# Mutating a minibinder against a Nitrososphaera polyketide cyclase/dehydrase

The target was a polyketide cyclase/dehydrase from Nitrososphaera, possibly a single domain of it: MEELHTTVVIDAPAFVVWNIIADFPKYPEWNPFILKINGELKINSRLEMEIKLANEKIVHDEFVVLDAETEREIAWGGKNGGNLFGVEHRLTIQPLAHNRVTFLQTARFGGDIVSLIARNLHPLLAKQLESMNMALKQRAEQSWKESPSGSNNNSSS

The starting design was a 76-residue minibinder: MSRRTRRYERRRRARIIRAADNLLRVLEHDRRMAARGIVVDLSDVFAGSGGYLPQLMSRDDLIETLEEQKAALERQ

Co-folded model of the target and the binder:
Amino acid sequence: MEELHTTVVIDAPAFVVWNIIADFPKYPEWNPFILKINGELKINSRLEMEIKLANEKIVHDEFVVLDAETEREIAWGGKNGGNLFGVEHRLTIQPLAHNRVTFLQTARFGGDIVSLIARNLHPLLAKQLESMNMALKQRAEQSWKESPSGSNNNSSS
Amino acid sequence: MSRRTRRYERRRRARIIRAADNLLRVLEHDRRMAARGIVVDLSDVFAGSGGYLPQLMSRDDLIETLEEQKAALERQ
């Protein structure tokens, strides 16, 4: 089993970050590689995704929601279990300070060929996850700054 | 290392090599069809990968990596 973790500090409260990652219809507005998610954010629900490949091709894939904990965590994984290759992707919001969170992404991948490709896969996946981290950070911090509460809190610092 | 442990590792290695060979056969078929302008549907092969494998590694890069790493595993 191979795992990859990324983190980013986001200067916004958990509910702001949650409202972005849970709003599947708006993913095309911010997410650099998940272009569409159809489905309910409910454990065991099926998600249909459109994902942009490095070569600009768009693929459709299906996932199952593994976890959905408000303001805390979303996770999804491959529908068929991935005997050859499969991925679980987990988005976690961890409180860090008042109006600040650590956003954690965990990608767990396994299957019969993982040991053969893991060395090549890790740096490519890390770059993809870091791109998503920066996009989420920018959207969440901008949203918080433009809100009435976010404007007042920032000025009192 | 026990005889049971050596047998397990031999079986595990064989399973990985077979999986690599099967995937290589599919990818090489796709490459031949692409040269003829024919699109092969590989969605079942990569279902549940989250786009990670086909997005992260091109077909040709995956073929090269599998051939290299399979050969390395076979030398063990």
């Amino acid at each position: 089993m191979e795992e990859l973790h990324t983190t980013v500090v986001i200067d916004a409260p958990a509910f702001v970050v949650w409202n972005i990652i849970a709003d599947f219809p708006k993913y095309p507005e911010w997410n650099p590689f998940i272009l569409k998610i159809n489905g309910e954010l409910k454990i065991n629900s099926r998600l249909e995704m459109e994902i942009k490949l490095a070569n600009e091709k768009i693929v459709h894939d299906e996932f199952v929601v593994l976890d959905a904990e408000t303001e805390r965590e979303i996770a999804w994984g491959g529908k068929n279990g991935g005997n050859l290759f499969g991925v679980e992707h987990r988005l976690t919001i961890q409180p860090l300070a008042h109006n600040r969170v650590t956003f954690l992404q965990t990608a767990r991948f396994g299957g019969d060929i993982v040991s053969l490709i893991a060395r090549n896969l890790h740096p490519l996946l890390a770059k993809q996850l870091e791109s998503m981290n920066m996009a989420l950070k920018q959207r969440a911090e901008q949203s918080w700054k433009e809100s009435p509460s976010g404007s007042n809190n920032n000025s009192s610092s | 290392m026990s005889r049971r442990t050596r047998r397990y590792e031999r079986r595990r290695r064989a399973r990985i090599i077979r999986a690599a060979d099967n995937l290589l056969r599919v990818l090489e078929h796709d490459r031949r069809m692409a040269a003829r302008g024919i699109v092969v549907d590989l969605s079942d092969v990569f279902a549940g990968s989250g786009g990670y494998l086909p997005q992260l590694m091109s077909r040709d890069d995956l073929i090269e990596t599998l051939e290299e790493q399979k050969a390395a595993l076979e030398r063990q």

The site combined a hydrophobic surface, including target F85, I113, L116, I117, L121 and L125, with polar residues such as D61, N80 and D112. The binder's first and third helices rested against the target helix around L116. A glycine-rich binder loop hydrogen-bonded to target D61 and led into a short second helix, which set Y52, L53 and L56 against hydrophobic side chains.

All structures and outcomes here were computed, so they are plausible predictions that no experiment has checked. Each candidate was made from the working design, the best so far, and compared with it.

## L56P

Predicted binding was reduced by L56P. In the binder's second helix, leucine had rested against target L121, L124 and L125, whereas the proline candidate could not be placed reliably. Proline lacks both leucine's reach and a backbone amide hydrogen, so packing and helix geometry may each have suffered.

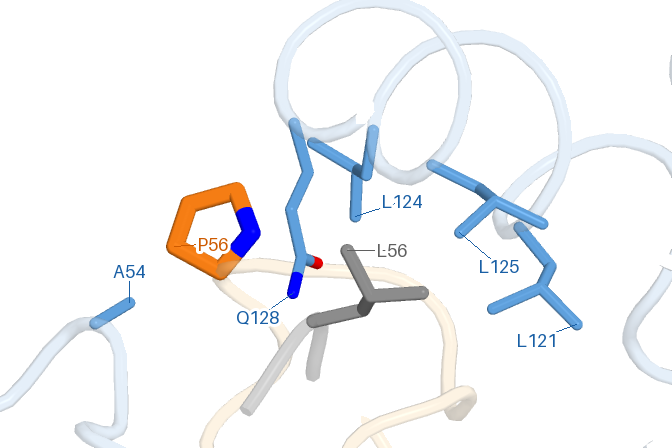
L56P laid onto the earlier pose near target L121, L124 and L125, with the old side chain gray, the new one orange and target residues blue. The close-ups each come from a single predicted structure, whose polar contacts are dashed; the text goes by what most predictions agree on, which may be fewer bonds.

## R15L/L53A/Q55G

With R15L/L53A/Q55G, predicted affinity decreased. Binder position 15 lost its salt bridge to target D112, and alanine at 53 reached target F85 but no longer I117. Glycine at 55 exchanged hydrogen bonds with target K52, A54 and Q128 for a backbone bond to N55. Any of these losses could have mattered.

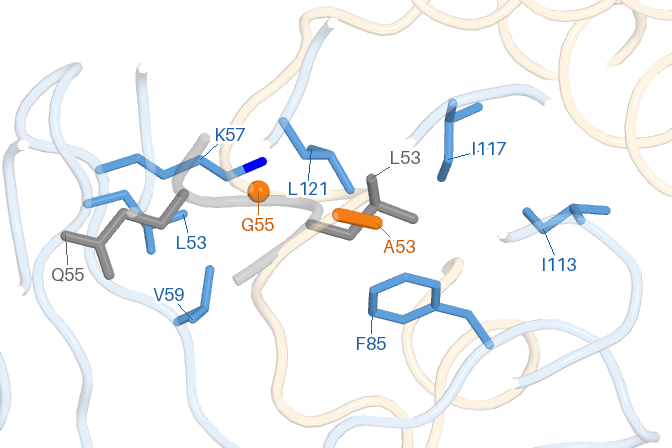
Q55G and L53A, with target L53, F85 and I117.

## S49W/G51R/Q69I

The S49W/G51R/Q69I candidate had sharply reduced predicted binding. Binder S49 had contacted target D61 and F85, G51 had lain near target V59 and D61, and Q69 had met target L116. No dependable pose emerged. Bulky residues may have crowded the loop and the adjoining helix, though the mutations' effects could not be separated.

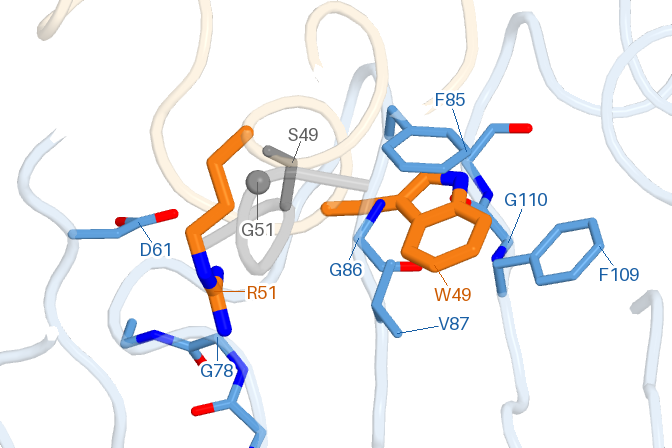
S49W and G51R laid onto the earlier pose, near target D61, G78 and F85.

## L23R

Predicted affinity decreased steeply with L23R. This leucine in the binder's first helix had leaned on target L84, and with arginine the binder's placement became uncertain. A charged group was probably a poor match for such nonpolar surroundings.

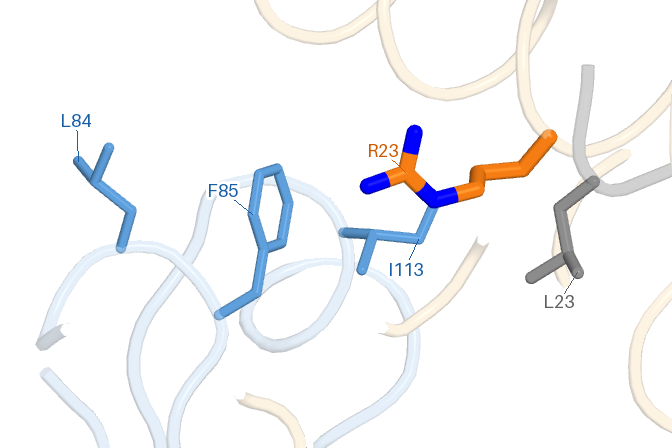
L23R beside target L84, F85 and I113.

## F46R/A47R/S49Y

Together, F46R/A47R/S49Y left predicted binding essentially unchanged. Both new loop arginines only grazed target N80, while tyrosine at 49 settled against target L84 in place of serine's contacts with D61 and F85. Binder G48 gained backbone bonds to target N83 and L84, perhaps offsetting losses such as the bond from binder G50 to target D61. The starting design was retained.

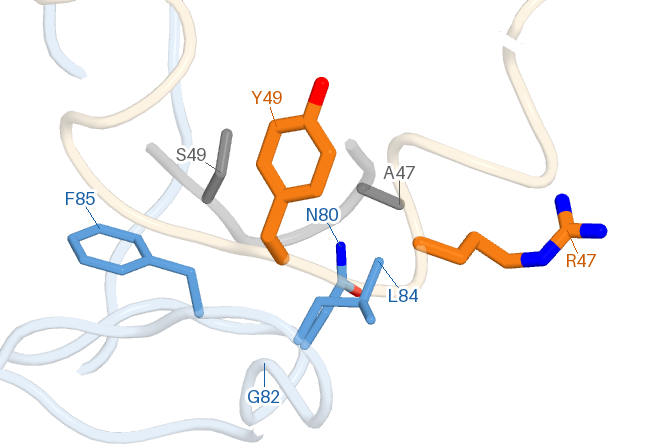
S49Y and A47R near target N80 and L84, with the old binder laid onto the new pose.

## S49R

Predicted binding was greatly improved by S49R, which became the working design. Serine had contacted target D61 and F85; arginine lay against target G78 instead. Binder Y52 left target V87 and H89 to pack against I51 and D61, adding a backbone hydrogen bond to D61. The benefit may have come from this rearrangement as much as from arginine itself.

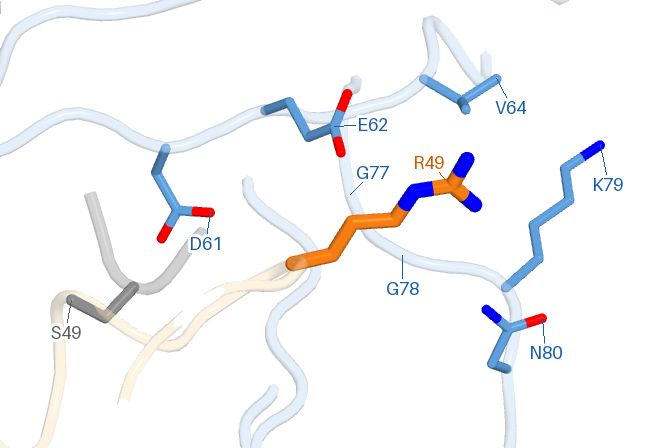
S49R near target D61, E62 and G78, with the old binder laid onto the new pose.

## V45A/F46Y/R49A

A large decrease in predicted affinity followed V45A/F46Y/R49A. Binder position 45 stayed peripheral, 46 lost its packing against target F85, and 49 moved from target G78 to F85. Binder Y52 returned to target V87 and H89, and binder G50 lost its bond to D61, suggesting that the previous rearrangement had been undone.

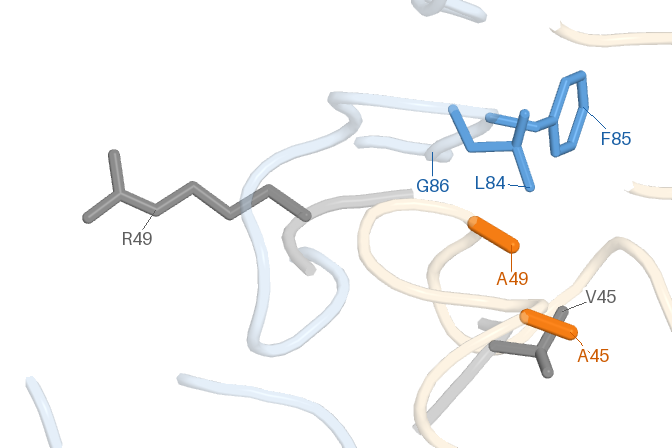
R49A and V45A near target L84, F85 and G86, with the old binder laid onto the new pose.

## L66I

L66I made little difference to predicted binding and was not kept. From the binder's third helix, leucine had packed against target I113, L116 and I117, while isoleucine only skimmed the latter two. Close packing here seemed dispensable, or was offset by a new contact between binder Y52 and target F33.

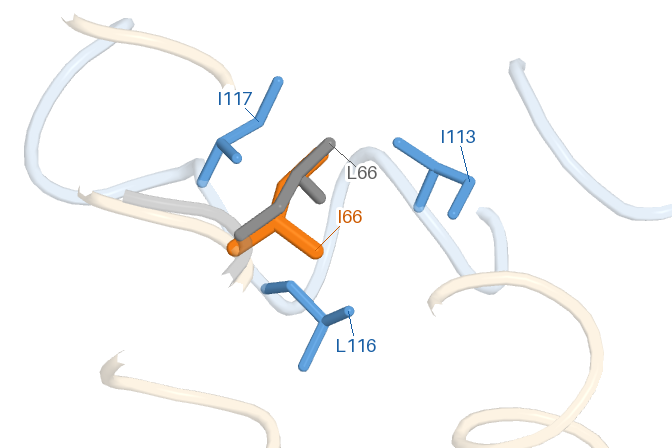
L66I facing target I113, L116 and I117.

## L56I

Predicted binding was strongly reduced by L56I. Isoleucine kept target L121 but exchanged target L124 for L53. The binder shifted, and its G50 and G51 lost their backbone bonds to target D61. Isoleucine branches next to the backbone, which may have fitted this short helix poorly despite its similar hydrophobicity.

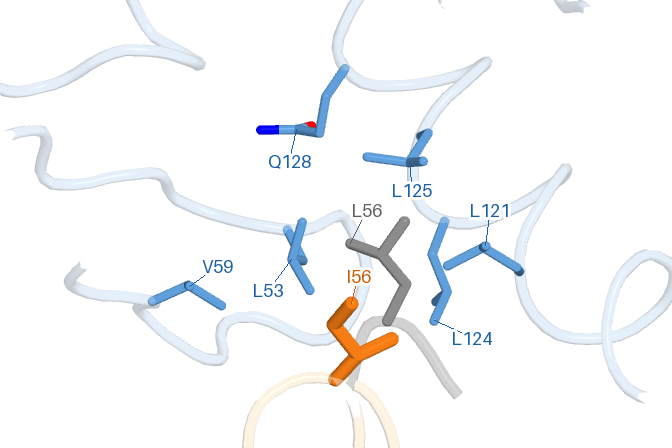
L56I among target L53, L121, L124 and L125.

## G50T

G50T decreased predicted affinity substantially. Threonine preserved this loop position's backbone bond to target D61, but binder Y52 lost its hold on D61 and bonded to target H89 again. Glycine allows backbone angles that threonine disfavors, and these may have helped position the following helix.

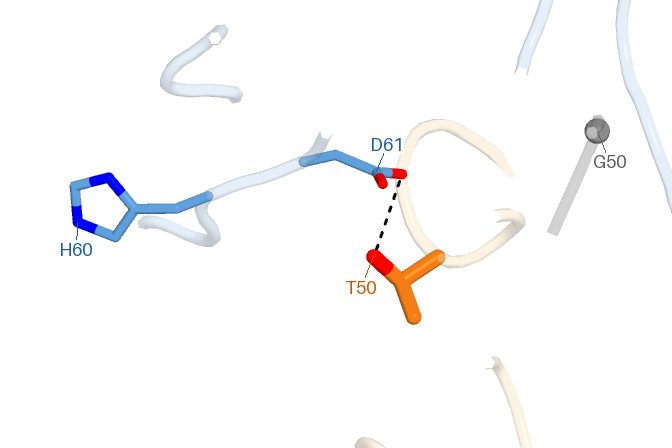
G50T near target H60 and D61, with the old binder laid onto the new pose.

## L23F

Predicted affinity increased with L23F, and it joined S49R in the working design. Leucine, by now resting against target I113, gave way to a ring that reached both I113 and F85. A larger nonpolar side chain plausibly covered this patch better, without the charge that arginine had brought.

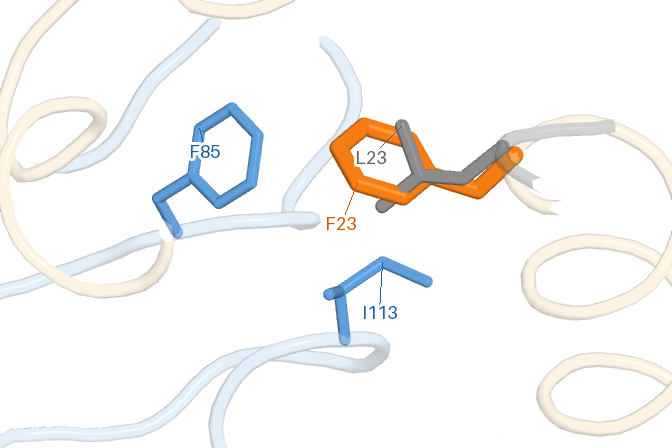
L23F beside target F85 and I113.

## L53V

The L53V candidate showed reduced predicted binding. In the binder's second helix, leucine had reached target V87, F109 and V114, whereas valine met V87 and L121. Its shorter reach and weaker preference for helices could both have contributed.

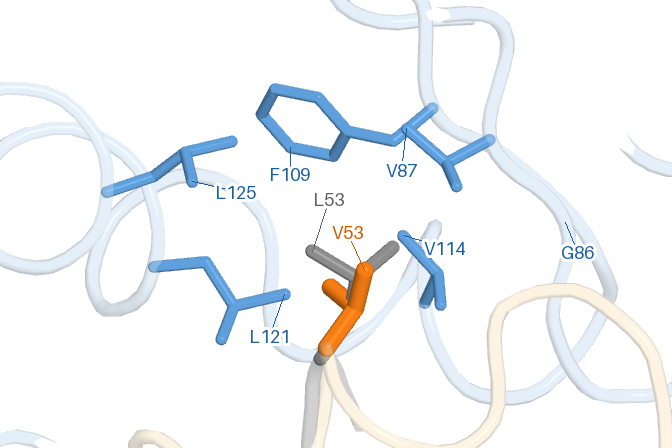
L53V among target V87, F109, V114 and L121.

## Y52H

Predicted binding was about the same with Y52H, so tyrosine stayed. Histidine preserved the packing against target I51, D61 and F63 and the backbone bond to D61. It lost target F33 but added another hydrogen bond to D61, apparently an even trade.

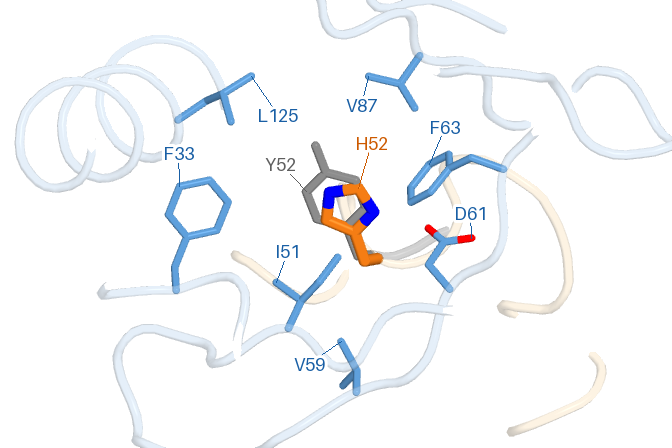
Y52H with target F33, I51, D61 and F63.

## F23L/R49G/P54L

F23L/R49G/P54L improved predicted binding and became the working design. Back as leucine, binder position 23 kept target I113 and gave up F85. Leucine at 54 covered both, where proline had met only F85. Glycine at 49 shed arginine's backbone bond to target D61 and its packing along E62, G78 and K79, while binder A47 regained a backbone bond to target N80. Better helix packing and a more pliable loop were both possible causes, but neither was tested alone.

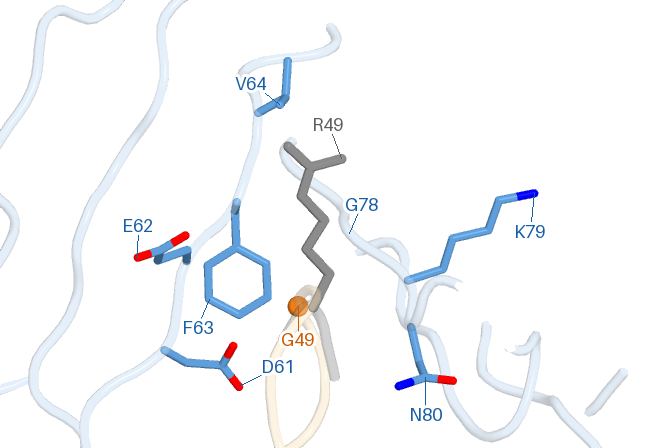
R49G near target D61, E62, G78 and K79.

## L54W

With L54W, predicted affinity decreased markedly. Tryptophan kept leucine's contacts with target F85 and I113 and added I117. However, binder M57 lost that same I117, and binder A47 lost its bond to target N80. The large ring may have made room for itself at its neighbors' expense.

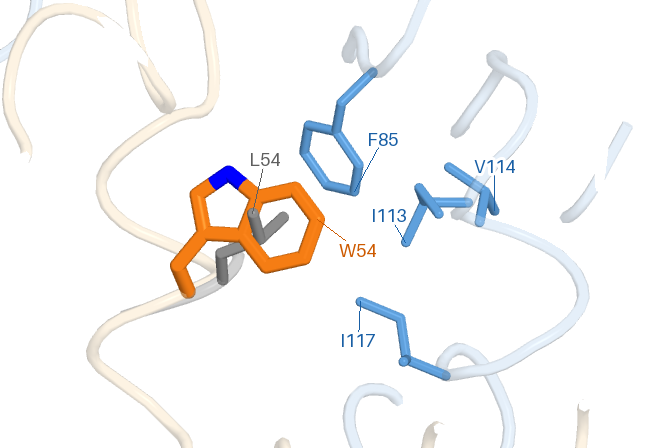
L54W against target F85, I113 and I117.

## G49A

Predicted binding was greatly reduced by G49A. Glycine had lightly brushed the target around D61 and G78, whereas alanine packed against F85. The binder shifted, gaining a salt bridge from its D30 to target K57 but losing contacts made by its I16, A19 and A47. Size alone was an unlikely cause, since arginine had fitted here. Serine and the earlier alanine had also met target F85, hinting at a less favorable loop arrangement.

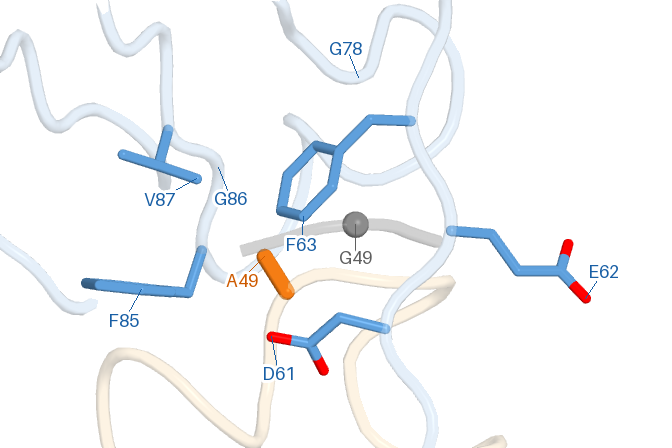
G49A near target D61, G78 and F85.

## R15H/A47H/G50I

R15H/A47H/G50I brought a steep decrease in predicted affinity. Histidine at 15 replaced the salt bridge to target D112 with a hydrogen bond, and histidine at 47 lost the backbone bond to target N80. Isoleucine at 50 still bonded to target D61 and also met V59, but the binder moved and its Y52 lost the backbone bond to D61. This echoed G50T, although any of the mutations could have contributed.

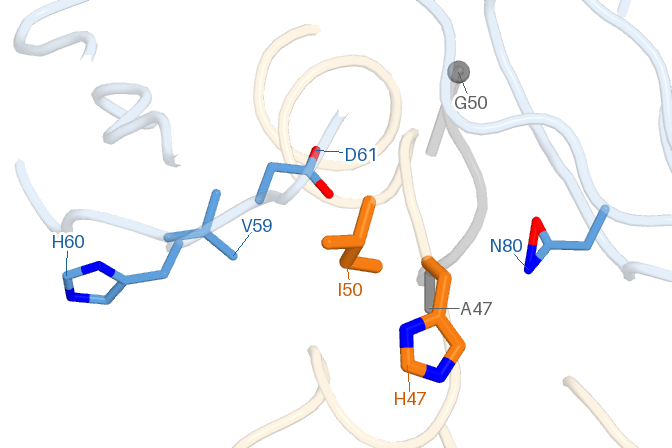
G50I and A47H near target V59, D61 and N80, with the old binder laid onto the new pose.

## A20Y/L54M/L66Y

For A20Y/L54M/L66Y, predicted binding was much reduced. Binder A20 had sat just within reach of target I113 and L116, and binder L54 and L66 had both packed against I113. The candidate had no trustworthy pose, so crowding of this patch by the tyrosines was only a possible explanation.

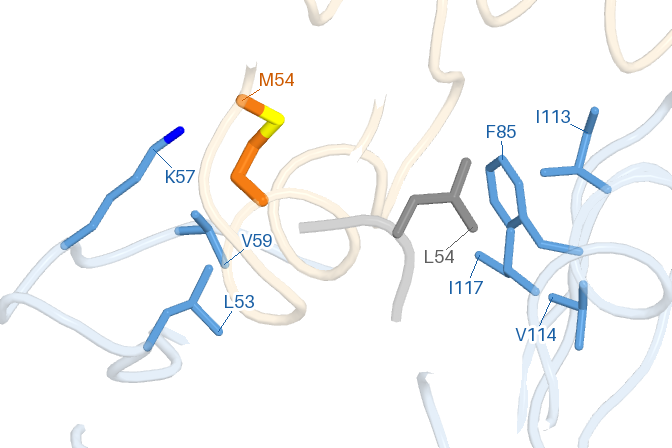
L54M laid onto the earlier pose, near target F85, I113 and I117.

## F46M

Predicted affinity decreased with F46M. Phenylalanine and methionine at this binder loop position each made only glancing contact with target F85, so the contacts did not explain the difference.

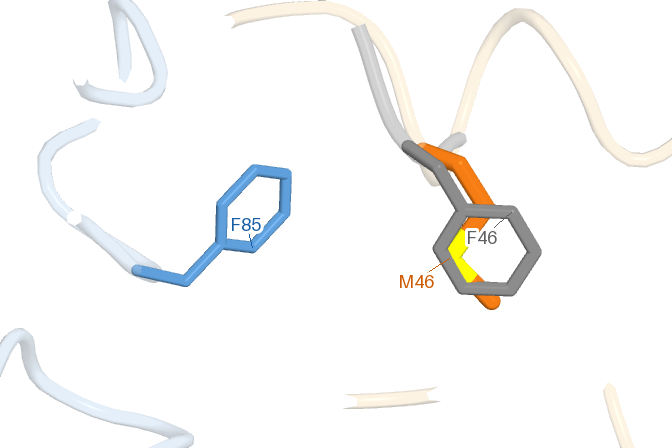
F46M beside target F85.

## The final design

The best design overall came from the F23L/R49G/P54L candidate: MSRRTRRYERRRRARIIRAADNLLRVLEHDRRMAARGIVVDLSDVFAGGGGYLLQLMSRDDLIETLEEQKAALERQ

Because position 23 had returned to leucine, it differed from the start only by S49G/P54L. Its predicted binding was greatly improved over the starting design, and its interface was modelled with confidence.

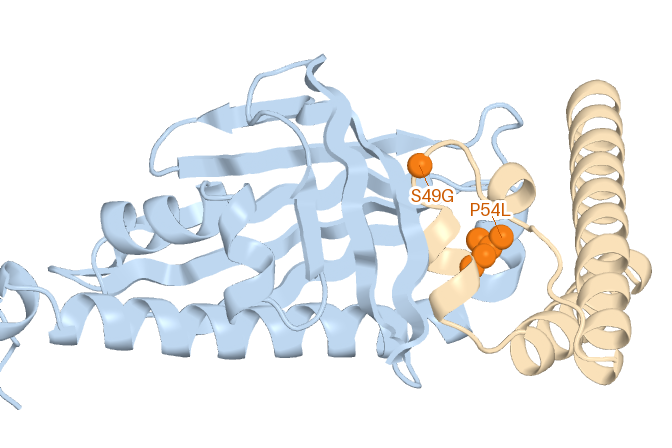
The final complex, with the target pale blue, the binder pale orange and the changes from the start, S49G/P54L, as orange spheres.

## What this target wants from a binder

The predictions favored a loop that offered its backbone to the target, with binder A47 and G48 bonding around target K79 and N80, and binder G50, G51 and Y52 bonding to target D61. Glycine was preferred at binder position 50. Position 49 did well as arginine or, alongside other mutations, as glycine, and poorly as alanine.

In the binder's second helix, they favored a ring at 52, either tyrosine or histidine, and leucines at 53, 54 and 56. Of these, L54 covered target F85 and I113, and L56 covered target L121, L124 and L125. Around this core, binder R15 paired with target D112, position 23 suited leucine or phenylalanine, and 66 accepted leucine or isoleucine. Phenylalanine was preferred to methionine at 46.

The predictions argued against arginine at binder position 23, branched residues at 50, valine at 53, tryptophan at 54, and proline or isoleucine at 56. Several unfavorable candidates gained side-chain contacts while losing backbone bonds to target D61 or N80, so extra packing looked most useful when it left the loop's position intact.